# Nanobody mutants against a bacterial large polyvalent protein-associated domain-containing protein

Target sequence: MYDLKWILDHDDKYRYQLLDRMRMDCAYYLGNGQIYENHLWADNEKEQIEYMKAIWNSFPAESKPEWLTYEQILECEEKMMALKVLKEAQV

Starting nanobody, numbered sequentially along the chain: QLQLVESGGGLVQAGGSLRLSCTASGSSSFFGWFRQGPGKEREFVAVIGKRLKVTYYVDSVKGRFTISRDNAKNTLYLQMNSLKSEDTAVYYCAAKTSIFEDSWYWGKGTRVTVSS

Every structure and outcome here reflects a computed view of the interface, and none comes from an experiment.

## The CDR2 and CDR3 loops

The first mutant changes the binder's Gly49 to Glu, early in CDR2, and Ile99 to Val, in CDR3. The pair is expected to hurt, so the starting design remains the incumbent. Neither design has a reliable placement on the target, which leaves no contacts to compare. One mutation adds a charged side chain and the other trims a hydrophobic one, and either could be responsible.

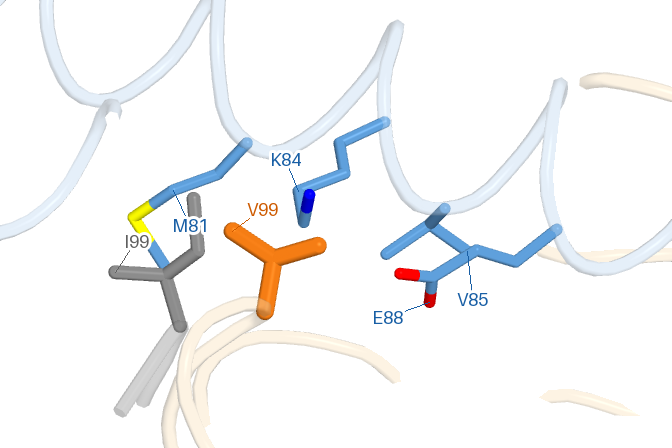
Ile99 to Val near target Met81, Lys84, Val85 and Glu88, with the old binder overlaid on the new pose, the old side chain gray, the new one orange and target residues blue. Throughout, dashed lines are the polar contacts of just the one model drawn; only those that persist from model to model count as bonds in the text.

Gly49 to Tyr, on its own, is disfavored by the calculation. The binding mode stays unresolved. Glycine fits tight spaces and allows unusual backbone angles, and an aromatic ring may forfeit either advantage.

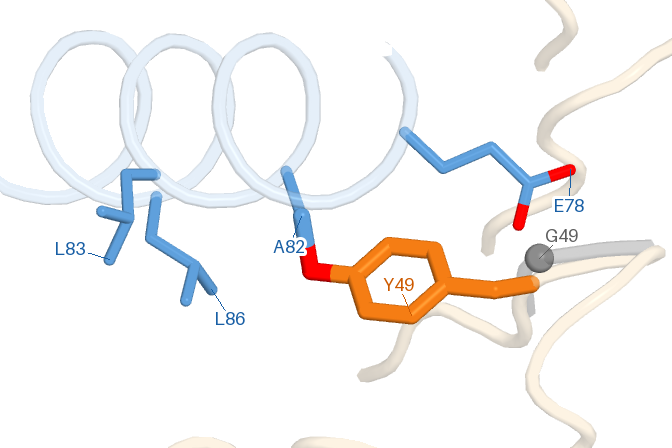
Gly49 to Tyr, with target Glu78, Ala82, Leu83 and Leu86.

Changing Arg51 to Lys and Leu52 to Lys, both in CDR2, is expected to hurt. The first keeps a positive charge but gives up the guanidinium group, and the second puts a charge in place of a hydrocarbon. Without a dependable complex, the cause is unclear.

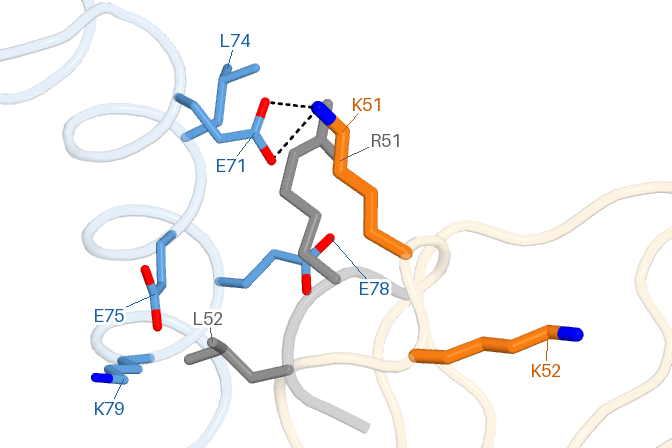
Arg51 to Lys and Leu52 to Lys, with target Glu71, Leu74, Glu75, Glu78 and Lys79.

Arg51 to Asn together with Phe100 to Leu, in CDR3, leaves the prediction about level. Losing a charge and a ring costs nothing evident, but a binder with no settled position may be a poor test of either.

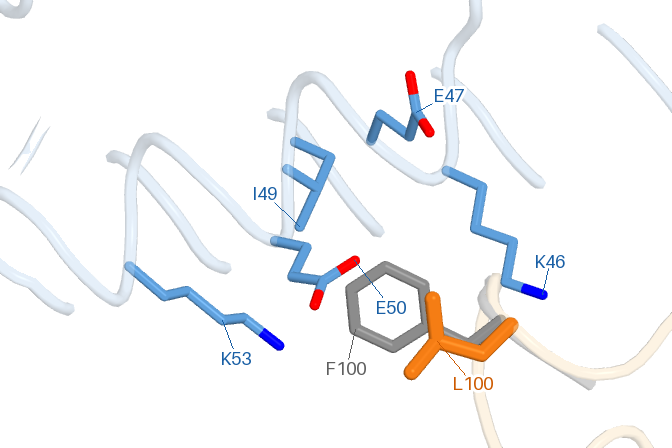
Phe100 to Leu, with target Lys46, Glu47, Ile49, Glu50 and Lys53.

The next mutant combines Gly49 to Arg with Asp102 to Glu, in CDR3, and the calculation disfavors it. Its position on the target is uncertain. Acidic, aromatic and basic replacements for Gly49 have now all appeared in poorer mutants, which suggests that charge is not the main problem.

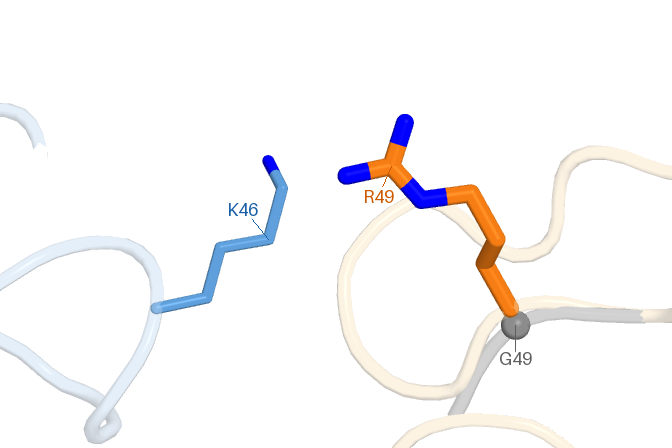
Gly49 to Arg near target Lys46, with the old binder overlaid on the new pose.

Lys50 to Tyr, in CDR2, makes no appreciable difference. Exchanging a flexible cation for an aromatic ring is not enough to give the binder a defined site.

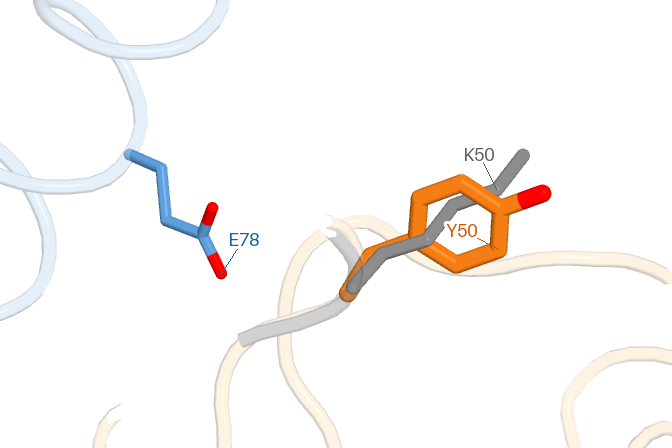
Lys50 to Tyr, with target Glu78.

With Leu52 to Gln, the outlook is essentially unchanged. A polar amide replaces a hydrophobic side chain of similar size, and the complex is still too uncertain to interpret.

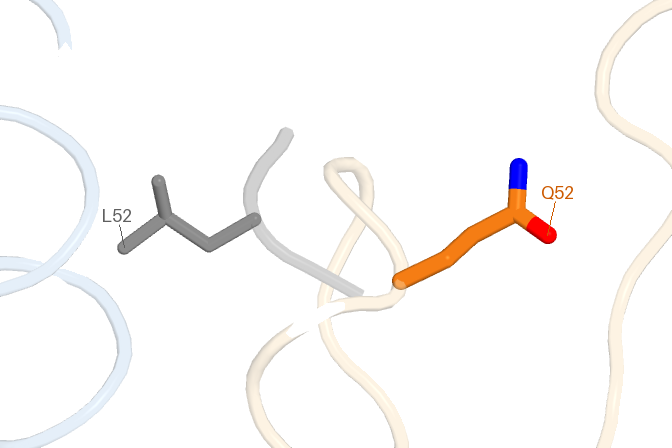
Leu52 to Gln, with the old binder overlaid on the new pose and no target residue close enough to draw.

Lys50 to Val comes out even with the incumbent, again without a trustworthy placement. Lysine, tyrosine and valine fare alike, so this side chain seems to matter little in the starting background.

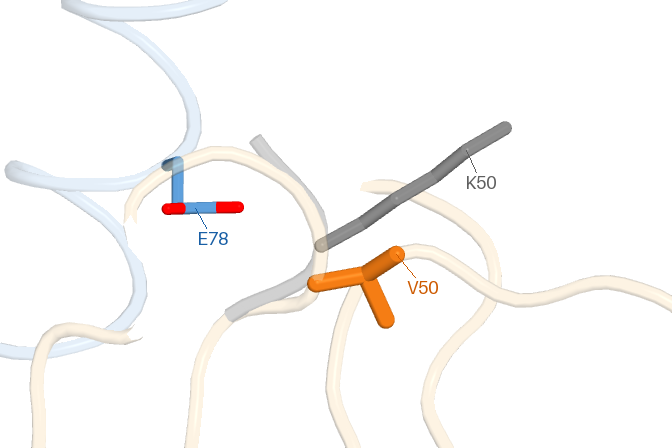
Lys50 to Val, with target Glu78.

Gly49 to His is expected to hurt. No reliable contacts explain the loss, but it agrees with the tyrosine result: replacing this glycine is enough to set the design back.

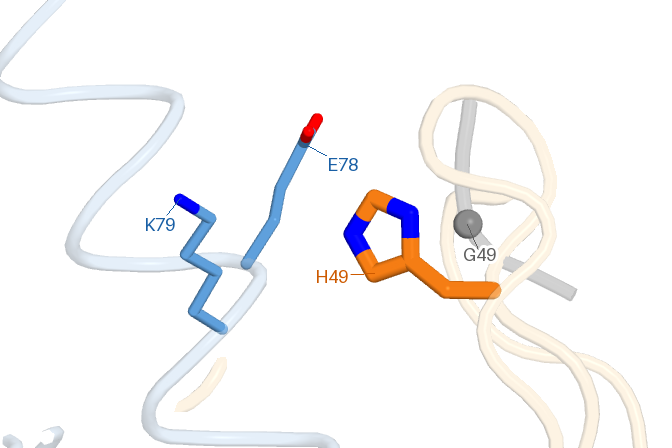
Gly49 to His, with target Glu78 and Lys79.

Farther along CDR2, Lys53 to Asn is neutral in the calculation. Removing this positive charge leaves the binder's location unsettled.

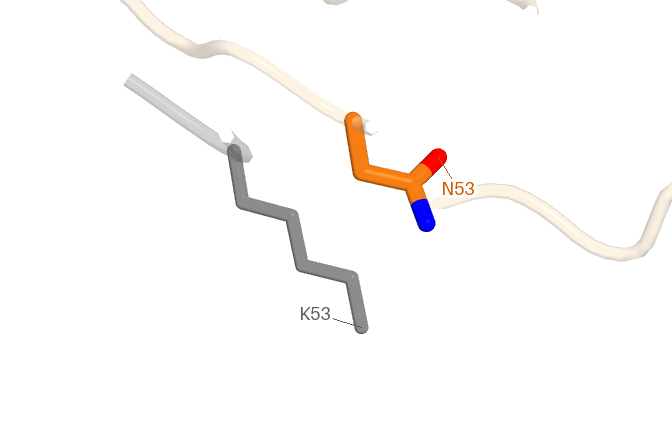
Lys53 to Asn, with no target residue close enough to draw.

Asp102 to Glu, now alone, has no clear effect, and the complex remains ill defined. The mutation keeps the acid and lengthens it by a methylene. Since it is tolerated, the earlier loss from pairing it with Gly49 to Arg probably comes from the arginine.

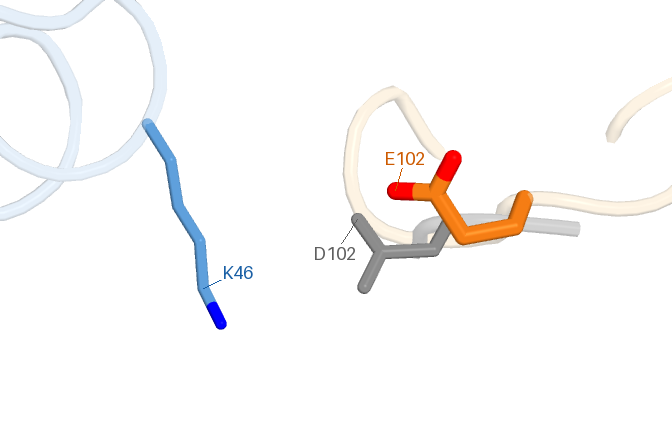
Asp102 to Glu, with target Lys46.

## CDR1 alongside CDR2

Phe30 to Leu, in CDR1, is combined with Lys50 to Tyr. The calculation strongly favors this mutant, and it becomes the incumbent, carrying both mutations forward. The binder now has a well-defined position against a helical surface of the target. Its Leu30 rests against target Met81 and Ala82, and its Tyr50 makes a backbone hydrogen bond to target Glu78.

Lys50 to Tyr does little alone, so Leu30 appears necessary for the gain, although it may depend on having Tyr50 present. A plausible reading is that the smaller, branched leucine fits this hydrophobic patch better than a rigid phenyl ring, letting CDR2 settle around Glu78.

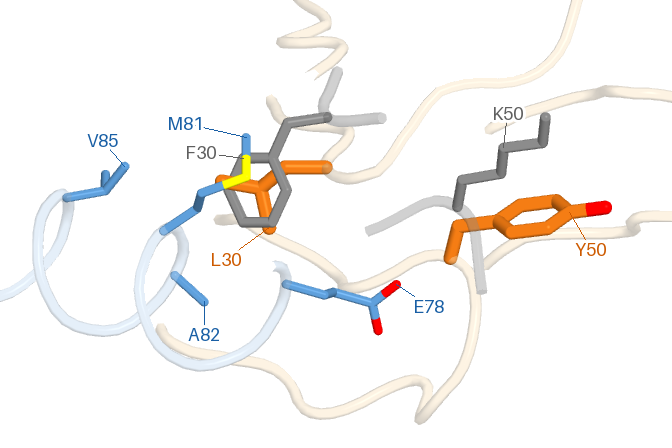
Phe30 to Leu and Lys50 to Tyr, with target Glu78, Met81, Ala82 and Val85.

## Around the CDR2 turn

Leu52 to Pro is predicted to be about as good as the new incumbent, and is not kept. Leu52 lies against target Glu75 and Lys79 and makes a backbone hydrogen bond to Glu78. Proline, which has no backbone NH to donate, holds no lasting contact with the target.

The rest of the interface shifts too. Binder Phe44, Val47 and Val54 gain packing against target Leu86, Ala82 and Glu78, respectively, while binder Ser29 and Lys96 leave target Met81 and binder Ile99 leaves target Glu45. These gains and losses may roughly cancel.

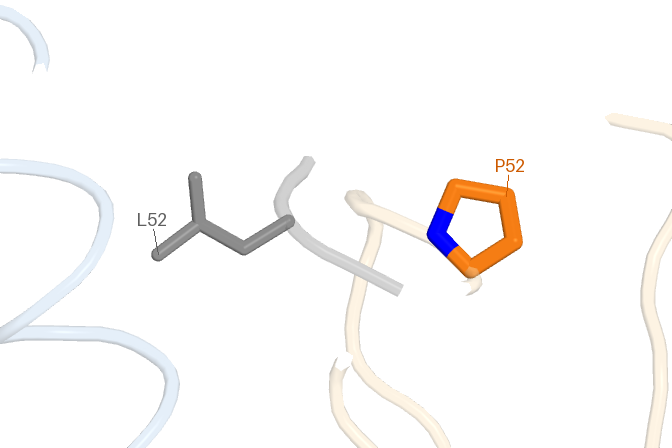
Leu52 to Pro, with the old binder overlaid on the new pose and no target residue near enough to show.

Arg51 to Trp, paired with Lys96 to Met at the base of CDR3, is expected to hurt badly. In the incumbent, Arg51 forms salt bridges with target Glu71 and Glu78, lies along Leu74, Glu75 and Glu78, and makes a backbone hydrogen bond to Glu78. Binder Lys96 touches target Met81. The mutant can no longer be placed reliably. Tryptophan cannot supply the charge that suits this acidic stretch, which is a likely cause, but the mutation at 96 may share the blame.

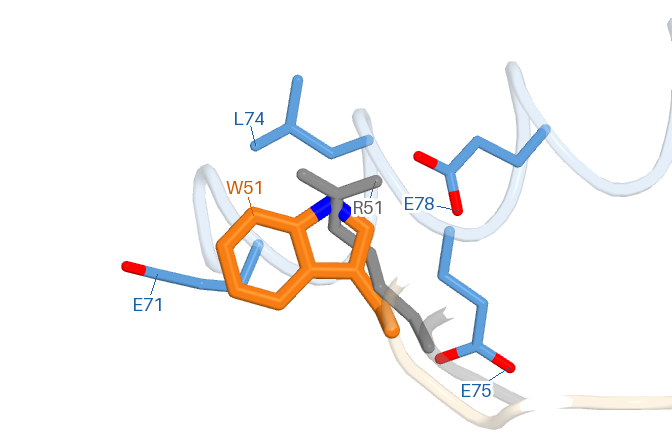
Arg51 to Trp, with target Glu71, Leu74, Glu75 and Glu78.

Gly49 to His, repeated on the present incumbent, is heavily disfavored. Glycine only grazes target Glu78, yet with histidine the defined binding mode disappears. As the earlier replacements suggest, the loop probably needs glycine's small size or backbone freedom, perhaps to arrange its neighbors around that glutamate.

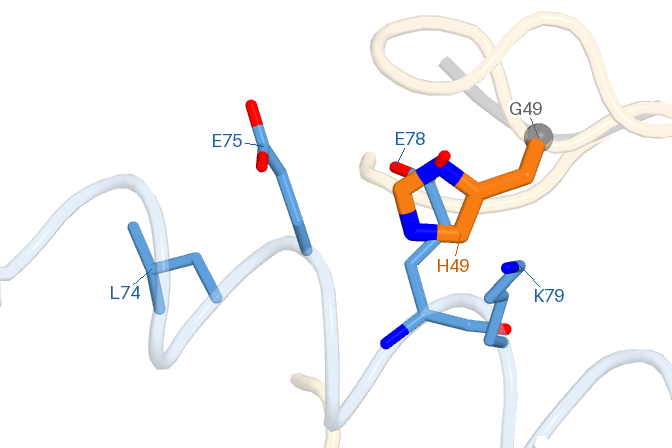
Gly49 to His near target Leu74, Glu75, Glu78 and Lys79, with the mutant overlaid on the earlier design's pose.

Leu52 to Tyr is expected to help, and this mutant takes over as the incumbent. Tyrosine keeps leucine's packing against target Glu75 and its backbone hydrogen bond to Glu78. It gives up Lys79, but lies against Leu74 and Glu78 and hydrogen bonds to both the side chain and the backbone of Glu71.

Elsewhere, binder Phe44 and Val47 meet target Leu86 and Ala82, and binder Lys53 adds a backbone hydrogen bond to Glu78. Binder Ser29 and Leu30 lose touch with target Met81, as does binder Arg51 with target Leu74. The advantage plausibly comes from a ring that covers the helix while holding a hydroxyl within reach of Glu71, a combination that leucine, lysine, glutamine and proline all lack.

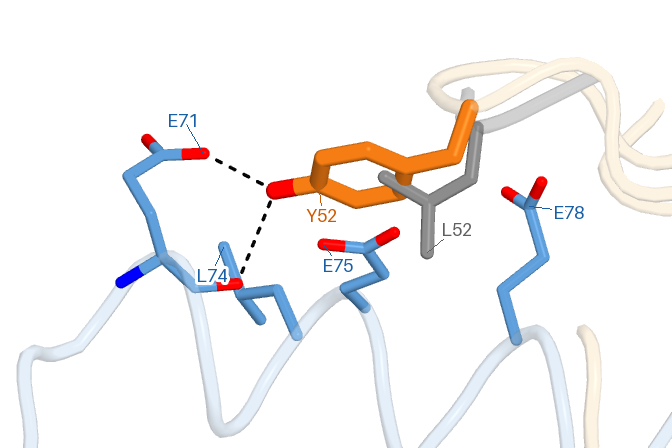
Leu52 to Tyr near target Glu71, Leu74, Glu75 and Glu78, with the old binder overlaid on the new pose.

## The middle of CDR3

Phe100 to Tyr is favored by the calculation and is carried forward. Phenylalanine sits among target Glu45, Lys46, Ile49, Glu77 and Met81. Tyrosine stays against Lys46, Glu77 and Met81, loses Glu45 and Ile49, and adds a hydrogen bond to Glu77. At a site that mixes nonpolar surface with charged groups, that bond seems to be worth more than the lost packing.

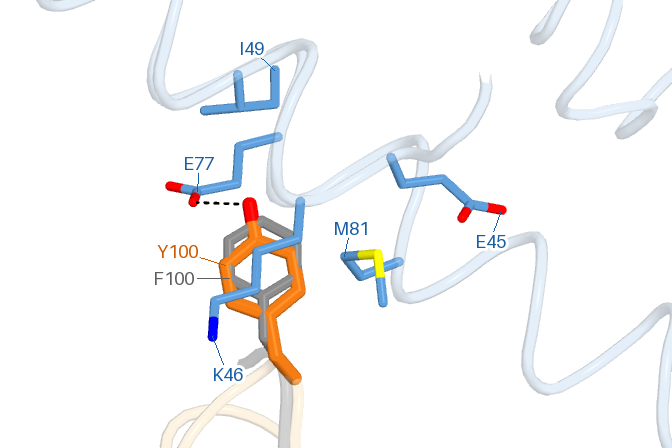
Phe100 to Tyr, with target Glu45, Lys46, Ile49, Glu77 and Met81.

## The whole interface

The best design of the series carries Phe30 to Leu, Lys50 to Tyr, Leu52 to Tyr and Phe100 to Tyr. It is strongly favored over the start, and its interface is predicted with confidence.

Final sequence: QLQLVESGGGLVQAGGSLRLSCTASGSSSLFGWFRQGPGKEREFVAVIGYRYKVTYYVDSVKGRFTISRDNAKNTLYLQMNSLKSEDTAVYYCAAKTSIYEDSWYWGKGTRVTVSS

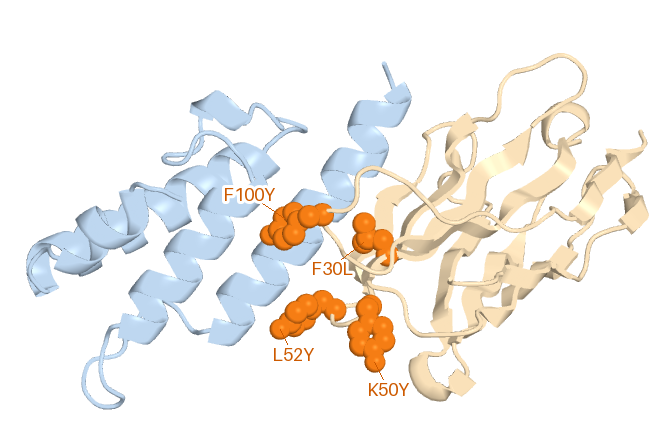
The final complex, with the target pale blue, the binder pale orange and the side chains that differ from the start as orange spheres.

The predictions favor a binder that gathers CDR2 around target Glu78, with backbone hydrogen bonds from Tyr50, Arg51, Tyr52, Lys53 and Val54. The side chains at 50 and 53 look less demanding, although their single mutations are tested only in the poorly placed starting design. Toward target Glu71, the preferred arrangement is a positively charged arginine at 51 and a hydroxyl-bearing ring at 52. In CDR3, tyrosine at 100 likewise combines packing with a hydrogen bond, to target Glu77, while binder Ile99 lies against target Glu78 and Met81.

Farther along the helix, the modelled interface calls for nonpolar contact. Binder Leu30 meets target Ala82, and binder Phe44, Val47, Tyr56 and Trp104 together cover target Ala82, Leu83, Val85, Leu86 and Ala89, though no mutant tests those four binder positions.

The calculations argue most consistently against replacing Gly49, at least with the larger side chains tried. They also disfavor lysines at both 51 and 52, and tryptophan at 51 combined with methionine at 96. What they favor is glycine kept at 49, leucine at 30 alongside Tyr50, and arginine and tyrosines facing the target's glutamates.